Antibody mutations against an AlpA family phage regulatory protein

The target is an AlpA family phage regulatory protein from Pseudomonadota: MHKSGPDAFLLTIDDVLRMTGYRSRSSIYRLMKRSQIPLPIMVGGGRVRWRSGDIEHWLKSLPTQSYG

The starting antibody Fv, with VH and VL each numbered sequentially: VH: EVQLVQSGAEVKKPGESLKISCKGSGYTFTKSSIGWVRQMPGKGLEWMGMINIEYDWRYYSEKFKVQVTISADKSISTAYLQWSSLKASDTAMYYCARGETTGIVVPDYWGQGTLVTVSS VL: DIVMTQTPLSLSVTPGQPASISCRSSQSLEDDDGTSLLHWYLQKPGQSPQLLIYEASNRFSGVPDRFSGSGSGTDFTLKISRVEAEDVGVYYCMQDEDLEETFGQGTKVEIK

The two are predicted to dock like this:
């Protein structure tokens, strides 16, 4: 059971890079174009954000035996 | 044989609305994105934005984000570019291009273009 | 925005001779695995753009092997080993390293 907390705060691309271990924004953008990362939220100015809970859940669901 | 077929040329007056279309065939439309590119008469290519069809998320170039709306209808494999109020400066050729999510995500196949003429 | 600068803007070539087009970006186009997110398109007179080269050096399906791309970082080159009449048109480089995708201003290639 995880602790109760704010699951709705928004992550920037830099936050997602830190959480995934990617160094280049283009790696995240390619995942977005391939529909392989949770849907971002578009905020004003064309910036993309992610709900923290979505990214955390996604990271936990990534396969460890098969890639595909 | 991947094909993108765009709607026909349009002649409009300033202030009128317009919605042009891009119908994809020969591939899984929902496993793709559609980008829109403007080419003003005698000028180069300008990327306007895109839509990921499967998830209906959209990104607009800063230059165009308040000027146009990008949308799609999955049931008829068609993407759209629309203006609520055209300006004479919108006179251009408009191309749609596909990016396949399961392959190279780069715009690979292009529609034939839709010429939009807006005369005051 | 990433600015893409092509040189030359115009090129007149004798049939059968080589041609070379340069594209420079205002910042690196490399992703984490070293892939260059730089692509080349040809727009023949009266036609839609068509993809020639993706990720700096990969020829797209159906593109003749006289077309080759090279470069990395901020400096990229498209080469045509032997220009043919059907190669006339405007060549564009394009980057998708950023969500704000941008094209170079184009290089018009003509036959002399």
């Amino acid at each position: 059971m995880h602790k109760s907390g704010p699951d709705a705060f928004l992550l920037t691309i830099d936050d997602v890079l830190r959480m995934t271990g990617y160094r280049s924004r283009s790696s995240i953008y390619r995942l977005m174009k391939r529909s392989q990362i949770p849907l971002p939220i578009m905020v004003g100015g064309g910036r993309v954000r992610w709900r923290s809970g979505d990214i955390e859940h996604w990271l936990k669901s990534l396969p460890t035996q098969s890639y595909g | 044989e991947v094909q993108l077929v765009q709607s026909g040329a349009e002649v409009k007056k300033p202030g009128e609305s317009l919605k042009i279309s891009c119908k994809g065939s020969g591939y899984t439309f929902t496993k793709s994105s559609i980008g829109w590119v403007r080419q003003m008469p005698g000028k180069g290519l300008e990327w306007m934005g895109m839509i990921n069809i499967e998830y209906d998320w959209r990104y607009y170039s800063e230059k165009f984000k308040v000027q146009v709306t990008i949308s799609a209808d999955k049931s008829i494999s068609t993407a759209y570019l629309q203006w609520s109020s055209l300006k004479a400066s919108d006179t251009a050729m408009y191309y749609c291009a596909r990016g396949e999510t399961t392959g190279i995500v780069v715009p690979d196949y292009w529609g034939q273009g839709t010429l939009v003429t807006v005369s005051s | 925005d990433i600015v893409m600068t092509q040189t030359p803007l115009s090129l007149s070539v004798t049939p059968g001779q080589p041609a070379s087009i340069s594209c420079r970006s205002s910042q690196s186009l490399e992703d984490d695995d070293g892939t260059s997110l730089l692509h080349w398109y040809l727009q023949k007179p009266g036609q839609s753009p068509q993809l020639l080269i993706y990720e700096a050096s990969n020829r797209f399906s159906g593109v003749p092997d006289r077309f080759s791309g090279s470069g990395s970082g901020t400096d990229f080159t498209l080469k045509i080993s032997r220009v043919e009449a059907e190669d006339v048109g405007v060549y564009y480089c394009m980057q998708d390293e950023d969500l704000e995708e941008t094209f170079g201003q184009g290089t018009k290639v003509e036959i002399k």

All structures and binding changes here come from a structure prediction model, and none is measured.

Problem. What does p.Val105Gly in VH CDR3 do?

Solution. It is predicted to impair binding. VH Val105 rests against target Lys33 and Arg34, and glycine probably removes that support, though the model cannot place the mutant reliably.

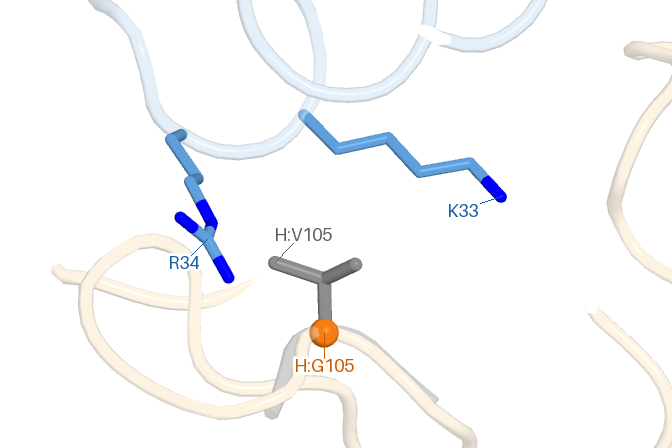
VH p.Val105Gly overlaid on the parent pose, with the old residue gray, the new orange, and target Lys33 and Arg34 blue. Only one of the repeated predictions is pictured each time, with dashes for its possible hydrogen bonds; only those that persist from model to model count as bonds in the text.

Problem. How does p.Asp32Thr in VL CDR1 fare?

Solution. Computed binding goes down. VL Asp32 lies along the target's Tyr22–Ser24 loop, hydrogen bonding to Ser27 and the backbone of Arg23 and Ser24. The mutant's pose is uncertain, but threonine plausibly cannot reproduce the carboxylate's bonds.

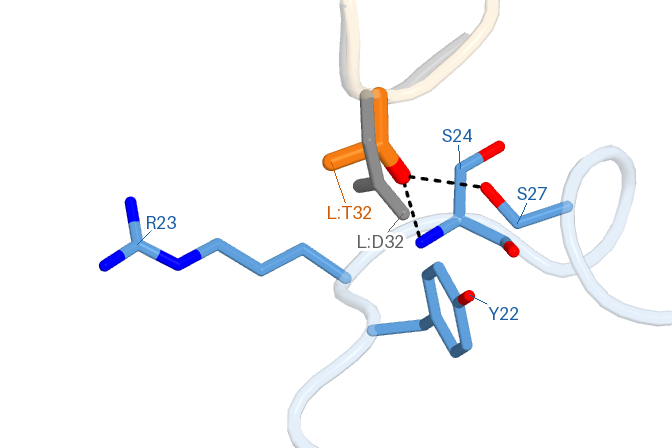
VL p.Asp32Thr with target Tyr22, Arg23, Ser24 and Ser27.

Problem. What about VL p.Asp32Tyr?

Solution. It is computed to be unfavorable. No dependable pose emerges, and a bulky ring seems ill suited to aspartate's place against the target backbone.

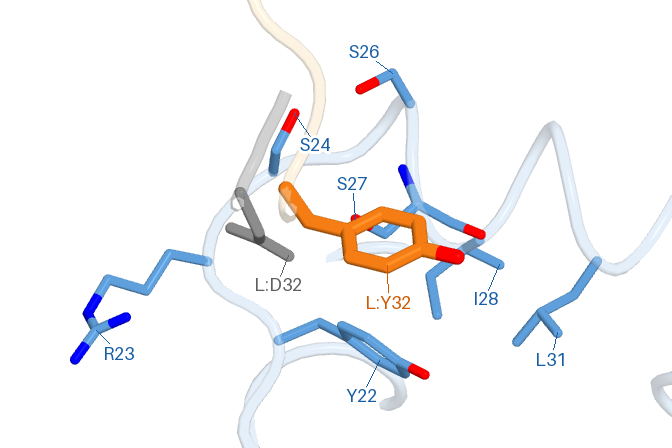
VL p.Asp32Tyr overlaid on the parent pose, near target Tyr22, Arg23, Ser24 and Ser27.

Problem. What follows from combining VL p.Glu55Tyr in CDR2 with VL p.Glu97Ile in CDR3?

Solution. Predicted binding is about unchanged, and the parent sequence stays. Salt bridges to target Arg30 and Arg25 disappear: VL Tyr55 only grazes the target, while VL Ile97 still touches Ser26. New hydrogen bonds from VL Asp31 to target Ser26 and Ser27 may compensate.

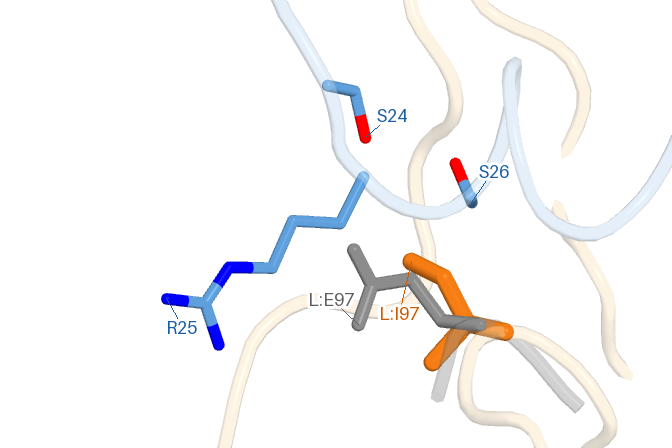
VL p.Glu97Ile with target Ser24, Arg25 and Ser26.

Problem. What does p.Gly103Leu in VH CDR3 do?

Solution. Computed binding hardly moves, so glycine stays. Both residues hydrogen bond to target Arg34 through their own backbone, which may explain why the added side chain matters little.

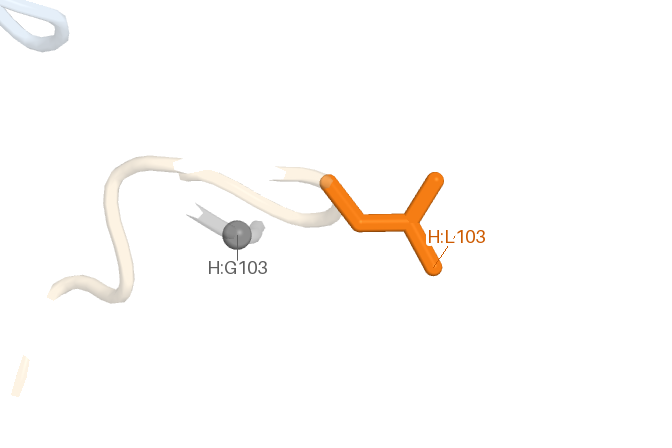
VH p.Gly103Leu, with no target residue near enough to draw.

Problem. How does p.Trp57Tyr in VH CDR2 compare?

Solution. It is predicted to be roughly neutral and is not kept. Tryptophan touches target Met32 and Leu39, whereas tyrosine touches Met32, Pro40, Met42 and Val48. This nonpolar patch apparently accepts either ring.

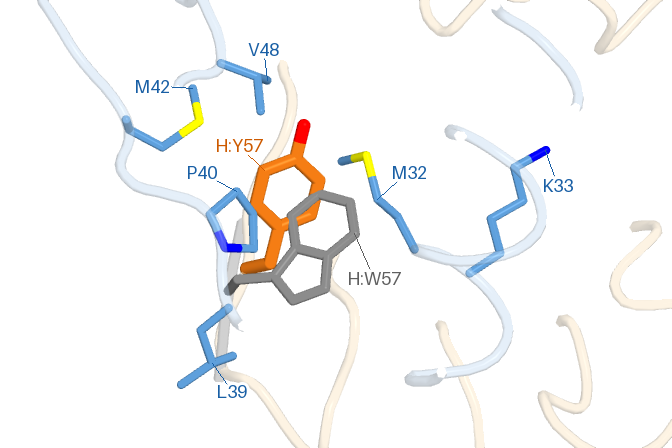
VH p.Trp57Tyr with target Met32, Leu39, Pro40, Met42 and Val48.

Problem. What happens with p.Asp31Met in VL CDR1?

Solution. It is predicted to boost binding greatly, and the mutant becomes the parent sequence. A salt bridge to target Arg30 gives way to packing against Ser26 and Arg30, suggesting that this helix face prefers a flexible nonpolar partner. Elsewhere, VH Trp57 and Tyr59 gain hydrogen bonds to the target backbone at Pro40 and Gly46, while VL Leu37 loosens from Arg30.

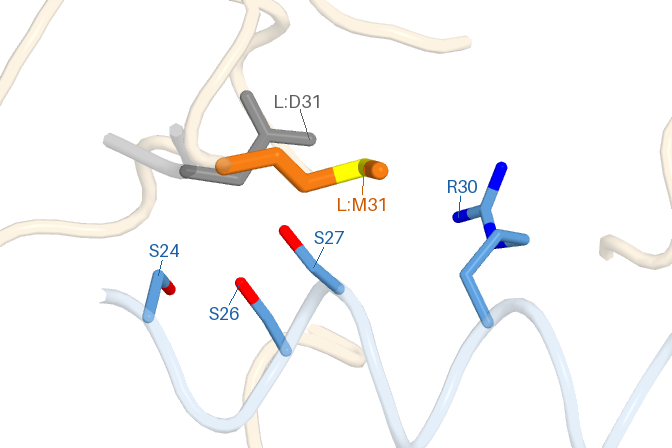
VL p.Asp31Met with target Ser24, Ser26, Ser27 and Arg30.

Problem. What is the effect of p.Tyr55Glu in VH CDR2?

Solution. Computed binding goes down sharply. Glutamate still touches target Ser35 and Leu39, but those new bonds from VH Trp57 and Tyr59 vanish. A negative charge beside the nonpolar patch may unsettle the antibody loop.

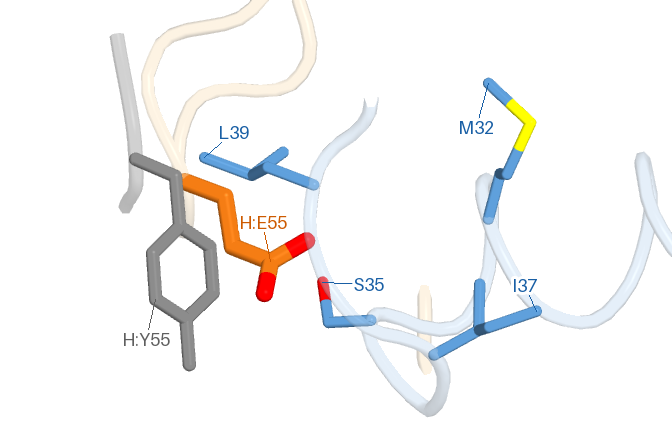
VH p.Tyr55Glu with target Met32, Ser35, Ile37 and Leu39.

Problem. How do VL p.Leu37Tyr in CDR1 and VL p.Asp96Ser in CDR3 fare together?

Solution. The mutant is far less likely to bind, by the model, and its pose is unresolved. In the parent, VL Leu37 only brushes the target, while VL Asp96 forms salt bridges with target Arg30 and Lys33. Lost charge pairing, added bulk or both could be responsible.

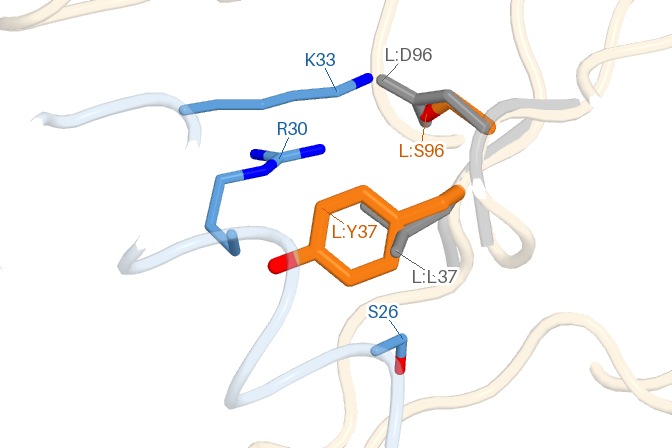
VL p.Asp96Ser and p.Leu37Tyr overlaid on the parent pose, with target Ser26, Arg30 and Lys33.

Problem. What about VH p.Trp57Arg together with p.Leu99Arg in VL CDR3?

Solution. The pair is computed to be highly unfavorable, with no trustworthy pose. VH Trp57 covers target Met32, Leu39 and Pro40, and VL Leu99 covers Tyr29, Met32 and Val48. Arginines probably suit this nonpolar surface poorly, especially on an already basic site, although their separate effects are unknown.

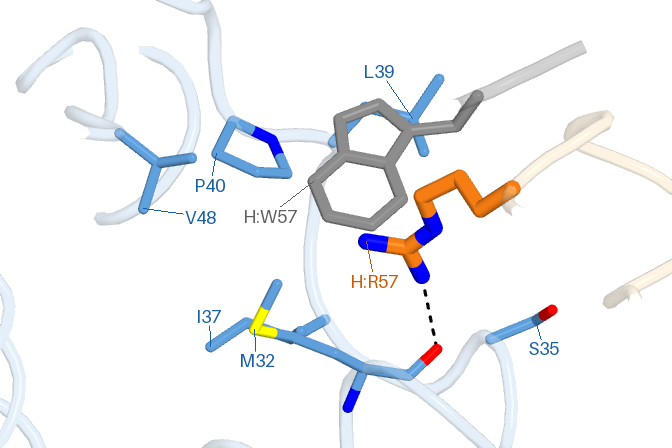
VH p.Trp57Arg with target Met32, Leu39, Pro40 and Val48.

Problem. What results from VL p.Leu37Met with VL p.Glu97Asn?

Solution. Together they are predicted to diminish binding greatly. VL Met37 reaches target Arg30, and VL Asn97 trades the Arg25 salt bridge for a hydrogen bond to Ser26. VL Asp96 also loses its bridge to Arg30, which may contribute, but neither mutation can be singled out.

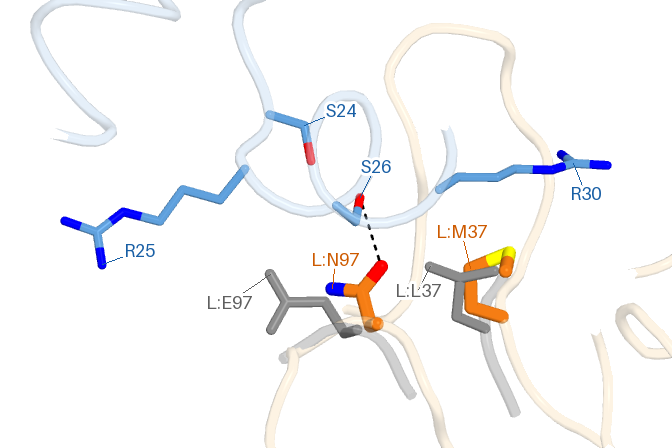
VL p.Glu97Asn and p.Leu37Met with target Ser24, Arg25, Ser26 and Arg30.

Problem. How does VL p.Glu97Ala fare?

Solution. Computed binding goes up, and alanine joins the parent sequence. The salt bridge to target Arg25 goes, but the alanine backbone hydrogen bonds to Ser26, and VL Met31 gains contact with Ser27. A close fit against this helix may matter more than that charge pair.

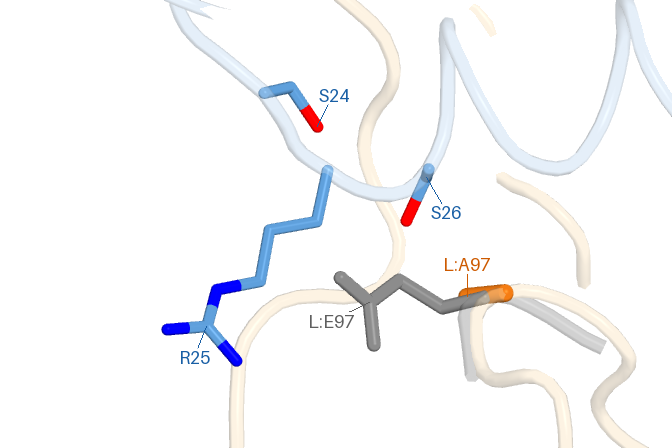
VL p.Glu97Ala with target Ser24, Arg25 and Ser26.

Problem. What happens when p.Asn52Tyr in VH CDR2 accompanies VL p.Asp32Tyr?

Solution. The pair is predicted to impair binding severely, and the model settles on no clear pose. VH Asn52's hydrogen bond to target Ser35 and VL Asp32's network are both at stake. Tyrosine at VL 32 is unfavorable alone in an earlier parent, so it probably contributes.

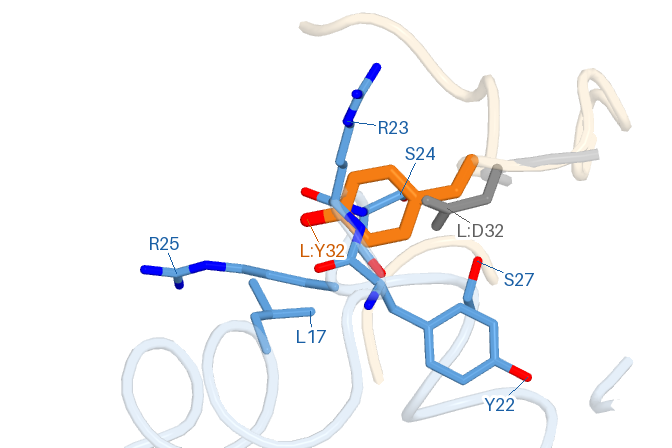
VL p.Asp32Tyr overlaid on the parent pose, beside target Tyr22, Arg23, Ser24 and Ser27.

Problem. What do VH p.Asn52Gln and, in CDR3, VL p.Glu101Tyr do together?

Solution. This mutant is less likely to bind, by the model. Glutamine keeps the bond to target Ser35, while tyrosine replaces a salt bridge to Lys33 with a hydrogen bond and packing. VH Tyr59 also lets go of target Gly46 and Val48. Either loss might explain the decline.

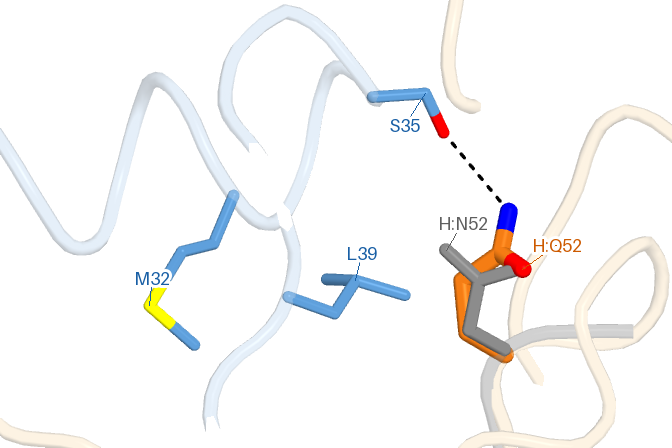
VH p.Asn52Gln with target Met32, Ser35 and Leu39.

Problem. What about VH p.Asn52Leu with VH p.Tyr55Lys?

Solution. The pair is predicted to improve binding, and both enter the parent sequence. Leucine gives up the bond to target Ser35 to lie against Lys33 and Leu39, while lysine preserves tyrosine's contact with Leu39. Added nonpolar packing is a plausible reason, but the credit cannot be divided.

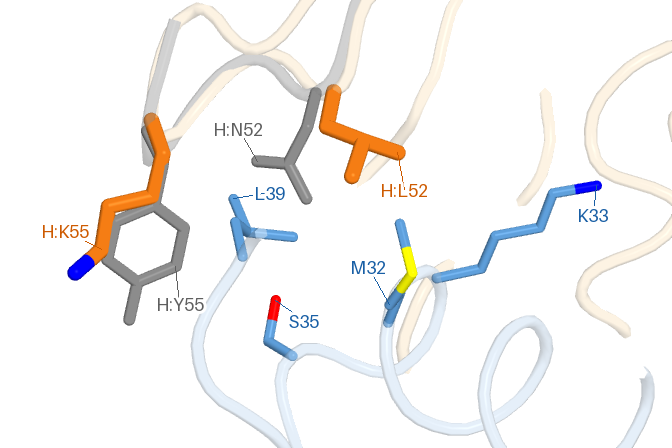
VH p.Asn52Leu and p.Tyr55Lys with target Met32, Lys33, Ser35 and Leu39.

Problem. How does VL p.Asp32Tyr behave in this parent sequence?

Solution. It is computed to be strongly unfavorable. Tyrosine touches target Arg23 and bonds to Ser24 through its own backbone, but aspartate's bonds to Ser27 and the Arg23 backbone are gone. VL Glu30 and Ala97 lose hydrogen bonds too, suggesting that the disturbance spreads.

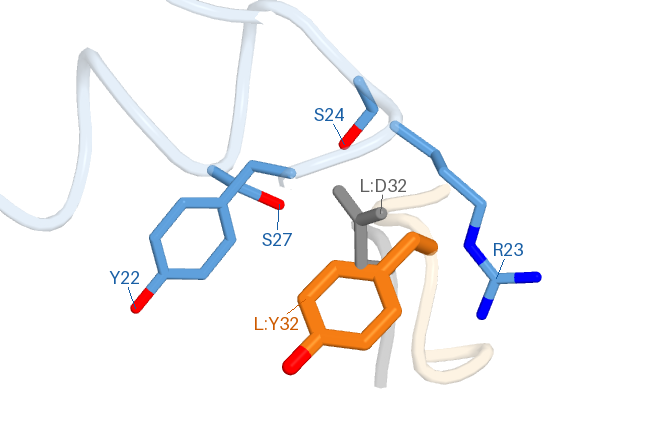
VL p.Asp32Tyr with target Tyr22, Arg23, Ser24 and Ser27.

Problem. What does VL p.Asp32Ile do?

Solution. Computed binding goes down steeply. Isoleucine retains only contact with target Arg23, and its side chain cannot hydrogen bond. As with threonine and tyrosine, the missing carboxylate is the likely cause.

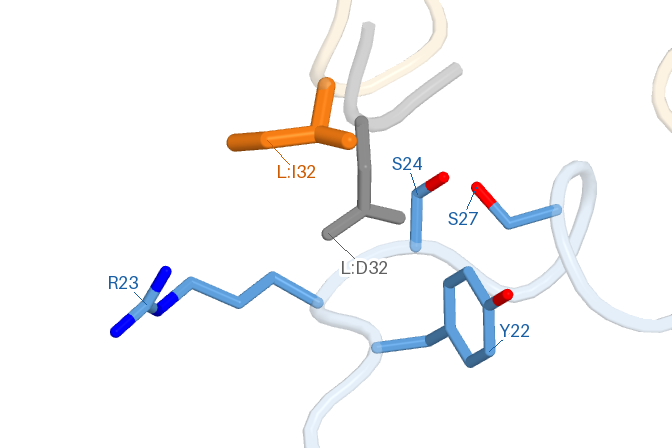
VL p.Asp32Ile with target Tyr22, Arg23, Ser24 and Ser27.

Problem. What is the effect of p.Val106Pro in VH CDR3?

Solution. Predicted binding stays about level, and valine remains. Valine has no consistent target contact and proline only skims Arg30, so the position appears peripheral.

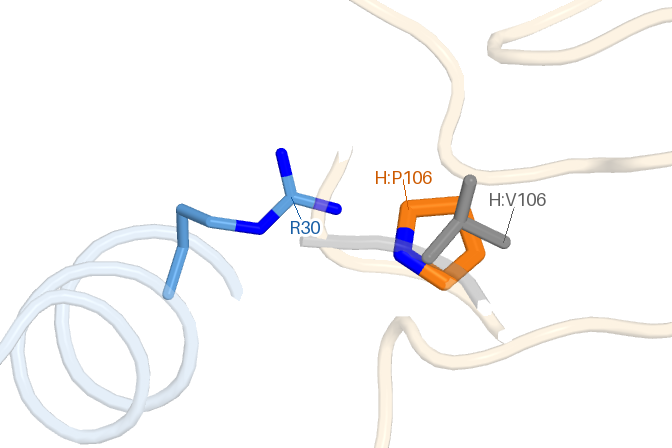
VH p.Val106Pro with target Arg30.

The best design overall carries VH p.Asn52Leu and p.Tyr55Lys with VL p.Asp31Met and p.Glu97Ala. It has a confidently predicted interface and, by the model, is far more likely to bind than the start.

Its sequence: VH: EVQLVQSGAEVKKPGESLKISCKGSGYTFTKSSIGWVRQMPGKGLEWMGMILIEKDWRYYSEKFKVQVTISADKSISTAYLQWSSLKASDTAMYYCARGETTGIVVPDYWGQGTLVTVSS VL: DIVMTQTPLSLSVTPGQPASISCRSSQSLEMDDGTSLLHWYLQKPGQSPQLLIYEASNRFSGVPDRFSGSGSGTDFTLKISRVEAEDVGVYYCMQDADLEETFGQGTKVEIK

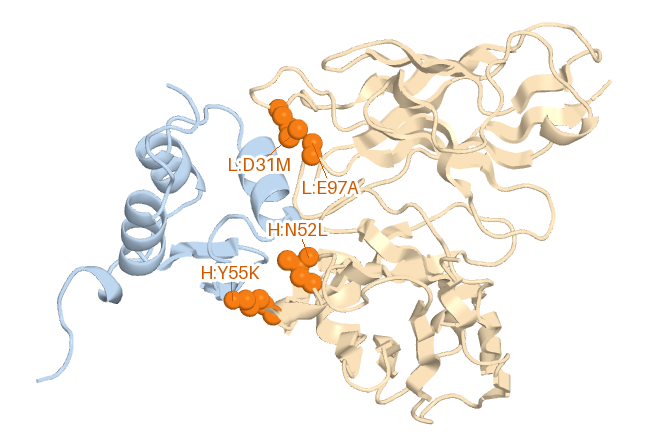
The final complex, with the target pale blue, the binder pale orange and side chains that differ from the start as orange spheres.

Against this target, the predictions favor aspartate at VL 32 to hydrogen bond with the target's Arg23–Ser24 backbone and Ser27. Nearby, they favor methionine at VL 31 and alanine at VL 97, which fit against the helix around target Ser26, over acidic residues that form salt bridges. Acids still appear useful at VL 96 and 101, facing target Arg30 and Lys33, although that evidence comes from paired mutations.

For the target's nonpolar patch around Met32, Leu39 and Val48, the predictions favor an aromatic ring at VH 57, leucine at VL 99, and leucine at VH 52 together with lysine at VH 55. Valine at VH 105 covers target Lys33 and Arg34. The changes predicted to be worth avoiding are replacing VL Asp32, trimming VH Val105 to glycine, putting glutamate at VH 55, and bringing a pair of arginines onto the nonpolar patch.